Mutating a nanobody against an HTH LytTR-type domain

The starting design was a nanobody (VHH) of 114 residues, modelled against an HTH LytTR-type domain-containing protein from Odoribacteraceae. It sat on a patch of strands, loops and short helical stretches, using all three CDRs and part of its framework. Every structure and binding effect described here was computed, and none was measured.

Target sequence: MENKKTNTLIHSSEPRYGEGHIFLWWENYCRRLLYADILYVEGSGSYSEFHAIDGSRVTISYRLGVMERSLPDDTFIRVHQSFILNWHYIDTFVGNSVKIGDRWFPIGRAYRPRLLQVLHFPELPRQNSKQEL

Starting nanobody: QVQLVETGGGLVQPGGSLRLSCTASGFDFSNSTMTWYRQAPGKQRELVAVILIDGDRTNYTDSVRGRFTISRDNTKNMVYLQMNSLKPEDTAVYYCNVLLSDSWGQGTQVTVSS

Folding the sequences together gives this model.
């Protein structure tokens, strides 16, 4: 019998950065990902791709909006129609972009106010900020 | 240009200790999450440890948790890996890097052999 393409189980376990984990199901395999080990999730149509800190990727057949509702909002924040980030790994915020390690992610206009609250930044004036990257 | 120079590797007996150092330059070190990776012969490079910019929050792969400690000195642009209770399976070339970067130094060889 085939398992569902992906199930999401929100289950608290051993504390790290973000407490808890998610189980991602693919065929006969279940991959446990601790929230602290997930750097970001990238959406592509009806799929979401989890990018783990060890460089591995897990793709599941759920839209990014479903993942947004399933992931804890004390750890993850949607910054763009295509990206949910683990905000604990955000190193730098410049203009309309955020950086995790060596990678920049765009901030969609609709997502910026919530991101600023999560990062505990004061609300900043809007800028045409991408020129300097 | 990003430059990463790993030092401190060597030959050590099981149960021994080593301290690795990484000198970093060419980027904003104080605002970059740093990592240690290792690569054994014939294997893929694997994550060992992560340290965030505040120097307090860290993460480790399960096989080294409790034995290895990552630390950083933002005034010297240095990352360290204290390795205790070394085992033969820790034998690898060790690399530091910025999280999600594909710019690698030459690494430092650690050999744990009885």

Numbering is sequential along each chain and follows no antibody scheme. In CDR1, Thr33 hydrogen-bonded to target Asp91. In CDR2, Val50, Leu52 and Ile53 packed against target Ile53, Tyr89 and Asp91 respectively, while Arg57 and Asn59 hydrogen-bonded to the backbone of target His88 and to target Asp37. Framework Leu47 rested on target Ile53 and Asp54. CDR3, from Val98 to Ser101, lay against target Leu39, Ile100, Gly101 and Asp102. Each candidate carried one mutation and was compared with its parent, the best design up to that point.

The first candidate, L100Y in CDR3, left predicted binding about the same. The leucine had packed against target Leu39 and Ile100, and the tyrosine kept this packing while also reaching target Tyr40 and Arg103. The site seemed to have room for a ring but gave no reward for it, so leucine stayed.

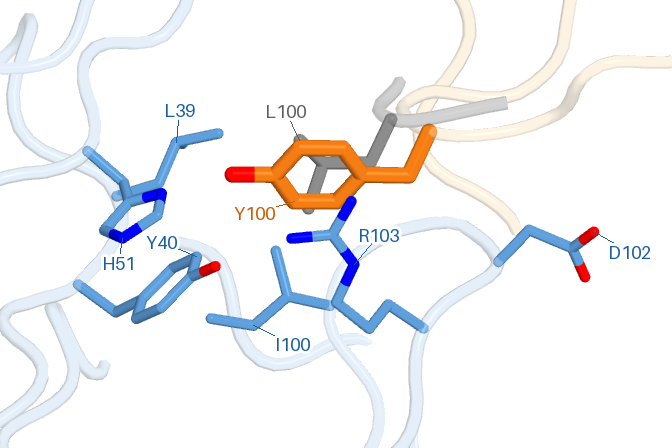
L100Y beside target Leu39, Tyr40, Ile100 and Arg103, with the old side chain in gray, the new one in orange and target residues in blue. The close-ups each come from a single predicted structure, whose polar contacts are dashed; the discussion ignores those that don't recur across predictions.

T33I, in CDR1, was predicted to diminish binding sharply. The threonine had hydrogen-bonded to target Asp91 through both its backbone and its side chain, whereas the mutant could not be placed on the target with confidence. Isoleucine has no hydroxyl, so it probably left a carboxylate facing a nonpolar group in place of a partner.

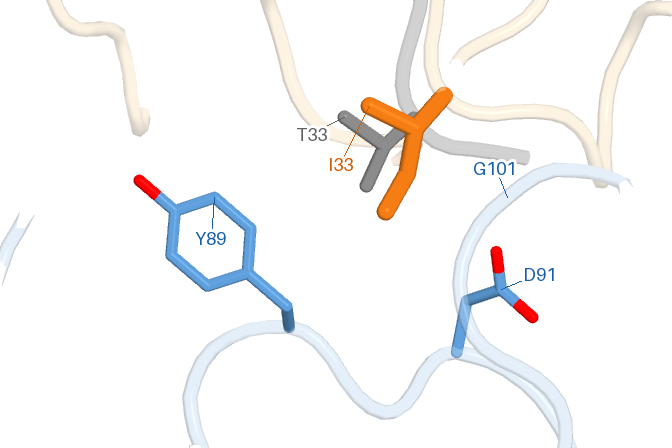
T33I with target Tyr89, Asp91 and Gly101.

With R57Y in CDR2, predicted binding was weaker. The arginine had hydrogen-bonded to the backbone of target His88, and the tyrosine found no consistent contact. A long, flexible side chain tipped with hydrogen-bond donors can reach a backbone carbonyl that a stiff ring may miss. Arginine was retained.

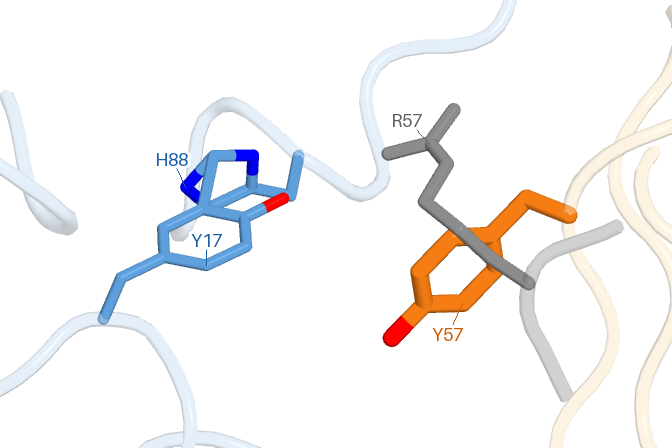
R57Y with target Tyr17 and His88.

S101N, in CDR3, made little difference to predicted affinity. Asparagine lay against target Asp102 as serine had, and elsewhere the nanobody's Leu52 picked up a contact with target Leu133. One small polar residue apparently served as well as another, and the parent was kept.

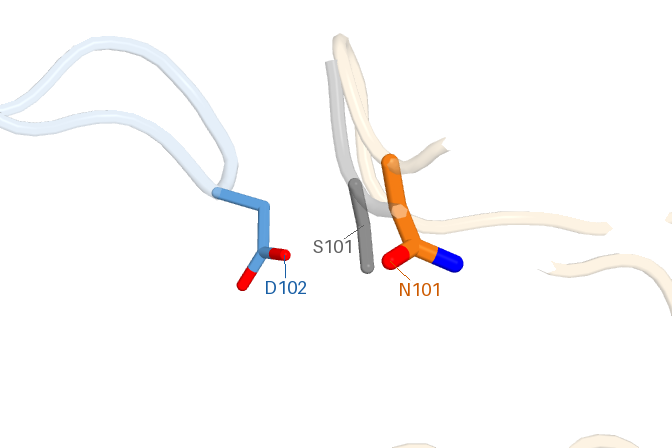
S101N beside target Asp102.

Nearby in CDR3, L99W underperformed in silico by a wide margin. The leucine had packed against target Leu39 and Gly101, with its backbone hydrogen-bonded to that of target Asp102. The tryptophan candidate had no reliable binding pose. Backbone pairing holds two chains close together, which may have left too little space for an indole.

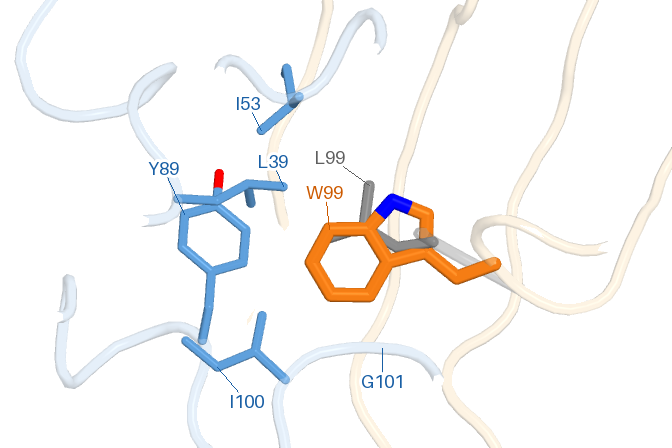
L99W among target Leu39, Ile53, Tyr89, Ile100 and Gly101.

Predicted affinity fell steeply with V50G in CDR2. The valine had rested on target Ile53, and without it the modelled complex became uncertain. Glycine removes the side chain and loosens the backbone, so the cost could have come from lost hydrophobic packing, a less stable nanobody strand, or both.

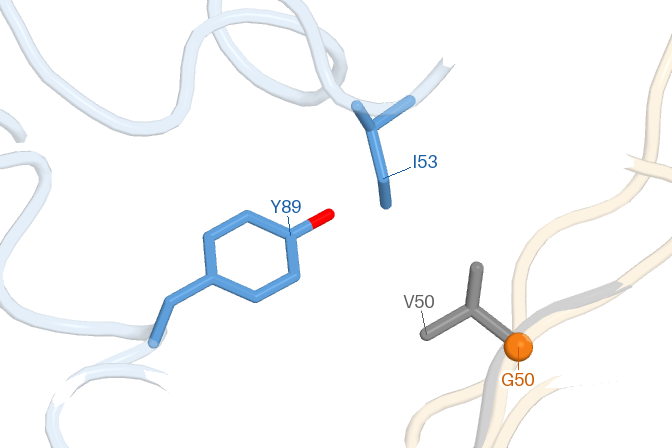
V50G, laid onto the parent's pose, with target Ile53 and Tyr89.

N59V, also in CDR2, was predicted to strengthen binding. The asparagine's hydrogen bond to target Asp37 disappeared, and the valine packed against target Ile53, joining the nanobody's Leu47 and Val50. A hydrogen bond exposed to water often contributes little, so covering more of the isoleucine was plausibly the better use of this position. The candidate became the parent. In its model, the nanobody's Ser32 and the backbone of its Asn31 also hydrogen-bonded to target Lys99.

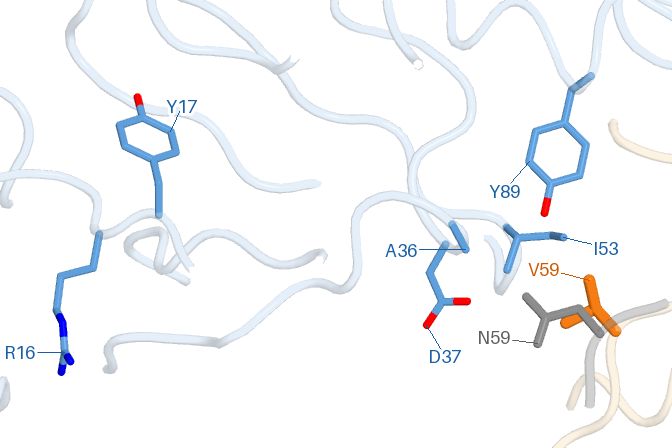
N59V with target Tyr17, Asp37, Ile53 and Tyr89.

On this parent, I53Y in CDR2 made predicted binding much weaker. The nanobody's isoleucine had packed against target Asp91, and the tyrosine touched both that residue and target Ile90. In neighbouring CDR1, however, Ser32 lost its hydrogen bond to target Lys99, and the Thr33 side chain lost its bond to target Asp91. The larger ring seemed to gain packing by disturbing these polar contacts.

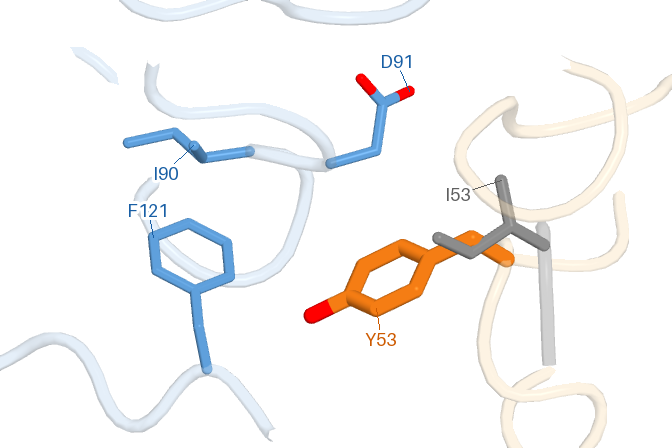
I53Y with target Ile90, Asp91 and Phe121.

L99T was predicted to weaken binding greatly. The parent's leucine packed against target Leu39 and paired its backbone with target Asp102, but the threonine candidate settled into no dependable pose. Shorter, more polar and branched next to the backbone, threonine was probably a poor match for the nonpolar space that leucine filled.

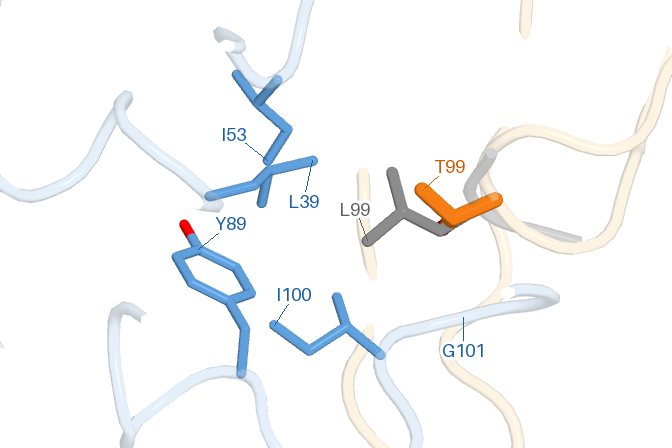
L99T, laid onto the parent's pose, among target Leu39, Ile53, Tyr89, Ile100 and Gly101.

R57I underperformed the parent in silico. The isoleucine packed against target Tyr17 but could not replace the arginine's hydrogen bond to the backbone of target His88. Both this mutation and R57Y gave up that bond and the positive charge, suggesting that polar reach mattered more here than hydrophobic surface.

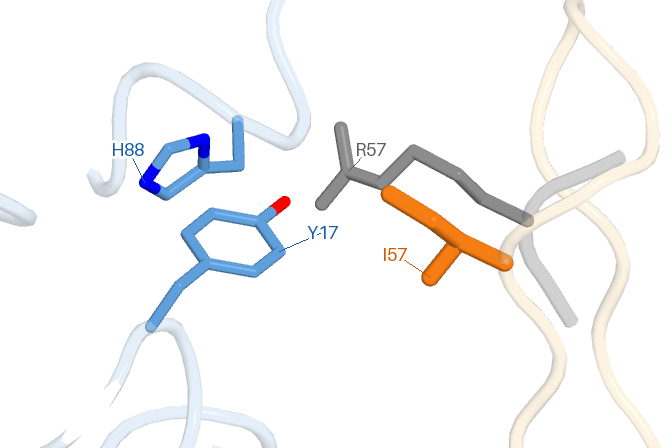
R57I with target Tyr17 and His88.

Predicted affinity rose with S101R. Arginine packed against target Asp102 just as serine had, so the contacts alone did not explain the gain. A positive charge near the aspartate may have offered an attraction that serine and asparagine lacked, although no salt bridge was identified. This candidate, carrying N59V and S101R, became the parent.

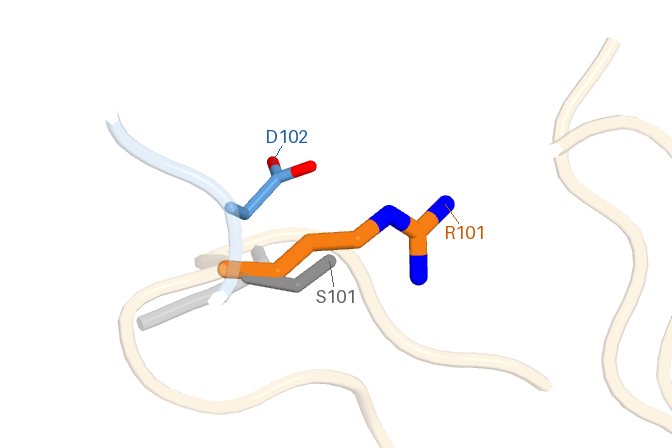
S101R beside target Asp102.

L99I was predicted to diminish binding severely. Isoleucine preserved the leucine's packing on target Leu39 and its backbone bond to target Asp102, and added contacts with target Ile53 and Ile100. The nanobody's Tyr37 gained a hydrogen bond to the backbone of target Ile53, while its Asn31 lost the backbone bond to target Lys99. Leucine and isoleucine differ only in branching, so a change of shape may have been enough to shift how the nanobody sat.

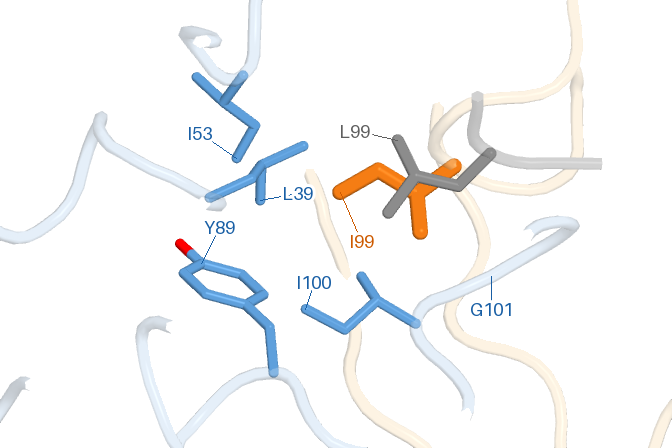
L99I among target Leu39, Ile53, Tyr89, Ile100 and Gly101.

For R101I, predicted binding was far weaker. The arginine had lain against target Asp102, and with isoleucine the complex could no longer be modelled confidently. Serine, asparagine and arginine had all been accommodated, which suggested that this acidic neighbour called for a polar side chain, whether short or long.

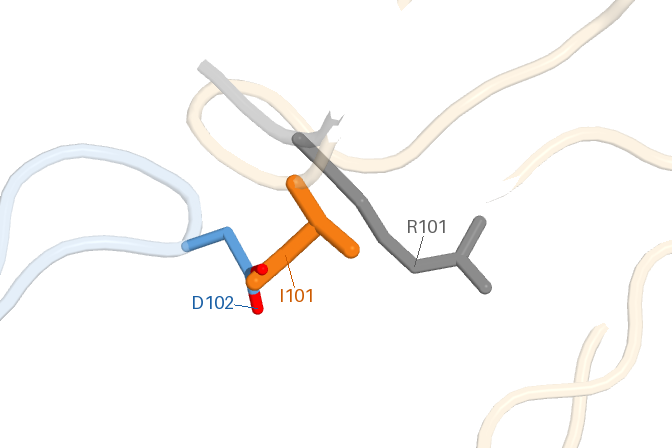
R101I, laid onto the parent's pose, beside target Asp102.

L99F brought a large fall in predicted affinity. Phenylalanine kept the leucine's contacts with target Leu39 and Asp102 and spread onto target Ile53, Tyr89, Ile100 and Gly101. Meanwhile, the nanobody's Asn31 and Ser32 lost their hydrogen bonds to target Lys99, and its Val98 came away from target Asp102. The ring may have acted as a wedge, touching more of the target locally while displacing other parts of the interface.

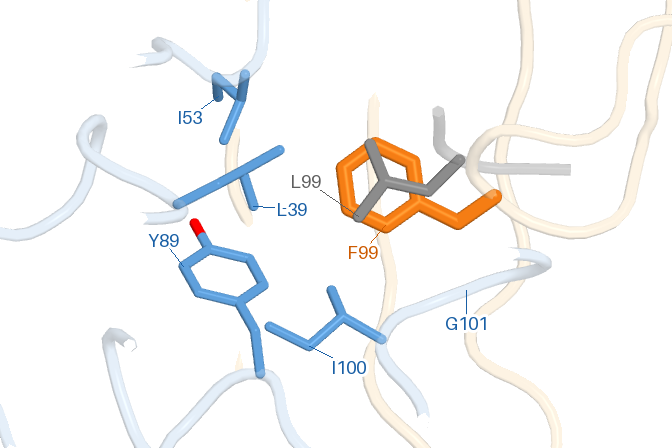
L99F among target Leu39, Ile53, Tyr89, Ile100 and Gly101.

S32K, in CDR1, greatly underperformed in silico. The serine had hydrogen-bonded to target Lys99, whereas the new lysine brought a second positive charge close to it. The nanobody's Asn31 lost its bond to that lysine, and its Thr33 lost its hold on target Asp91. A new contact between nanobody Leu99 and target Tyr89 did not compensate. Repulsion and extra length probably combined to unseat CDR1.

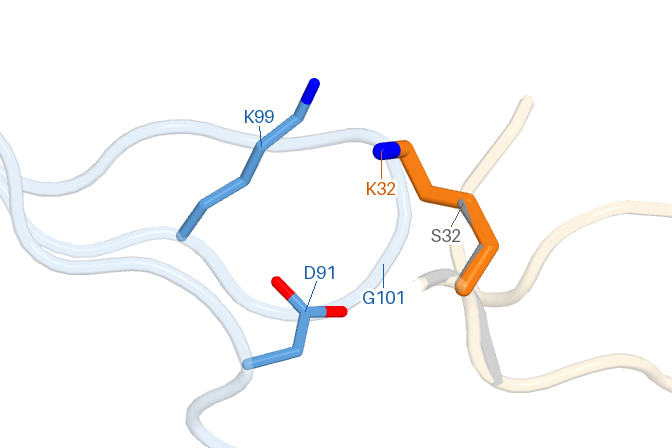
S32K with target Asp91, Lys99 and Gly101, the parent laid onto the candidate's pose.

With L99S, predicted binding was much weaker. The leucine's packing on target Leu39 and backbone pairing with target Asp102 gave way to an uncertain pose. Serine presumably left the space underfilled. Since smaller, larger and differently branched residues had all fared poorly, the position appeared to depend on leucine's particular shape.

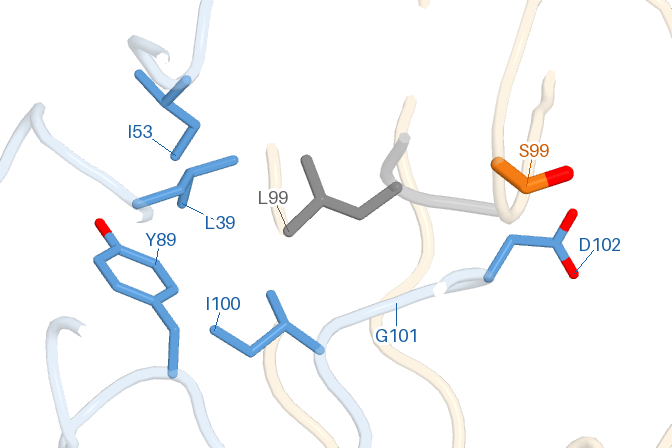
L99S, laid onto the parent's pose, among target Leu39, Ile53, Tyr89, Ile100, Gly101 and Asp102.

N31S, in CDR1, left predicted affinity essentially unchanged. Serine gave up the asparagine's packing against target Thr92 but kept the backbone hydrogen bond to target Lys99. The useful contact here therefore seemed to come from the main chain. The parent was kept.

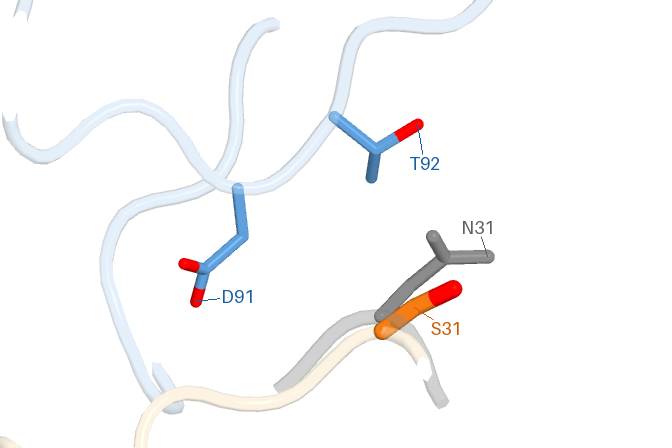
N31S with target Asp91 and Thr92.

The best design overall carried N59V and S101R. Its modelled interface was confident, and its predicted binding was far stronger than that of the starting design.

Final nanobody: QVQLVETGGGLVQPGGSLRLSCTASGFDFSNSTMTWYRQAPGKQRELVAVILIDGDRTVYTDSVRGRFTISRDNTKNMVYLQMNSLKPEDTAVYYCNVLLRDSWGQGTQVTVSS

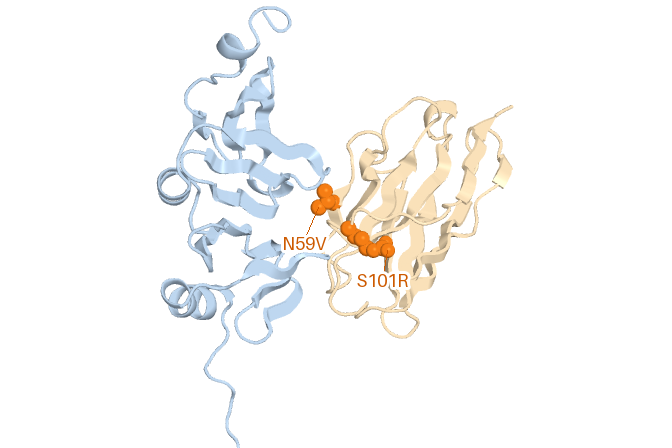
The final complex, with the target in pale blue, the nanobody in pale orange and the side chains that differ from the start as orange spheres.

Against this target, the predictions favored a close-fitting hydrophobic centre with polar contacts around it. Target Ile53 was best covered by nanobody Leu47, Val50 and Val59, even at the price of a hydrogen bond to target Asp37. In CDR3 they favored leucine at position 99, packed on target Leu39 and paired through its backbone with target Asp102, and a polar residue at position 101, preferably arginine. In CDR1, the small hydroxyl side chains of Ser32 and Thr33 suited target Lys99 and Asp91. In CDR2, isoleucine was preferred to tyrosine at position 53, and Arg57 supplied the reach to the backbone of target His88. Nanobody positions 31 and 100 each tolerated the one alternative tried.

The predictions argued against isoleucine in place of the polar residues facing target Asp91 and Asp102, a positive charge beside target Lys99, and removal of the side chain at nanobody position 50. They also disfavored reshaping nanobody positions 53 and 99, where extra local packing came with the loss of CDR1's hydrogen bonds to the target.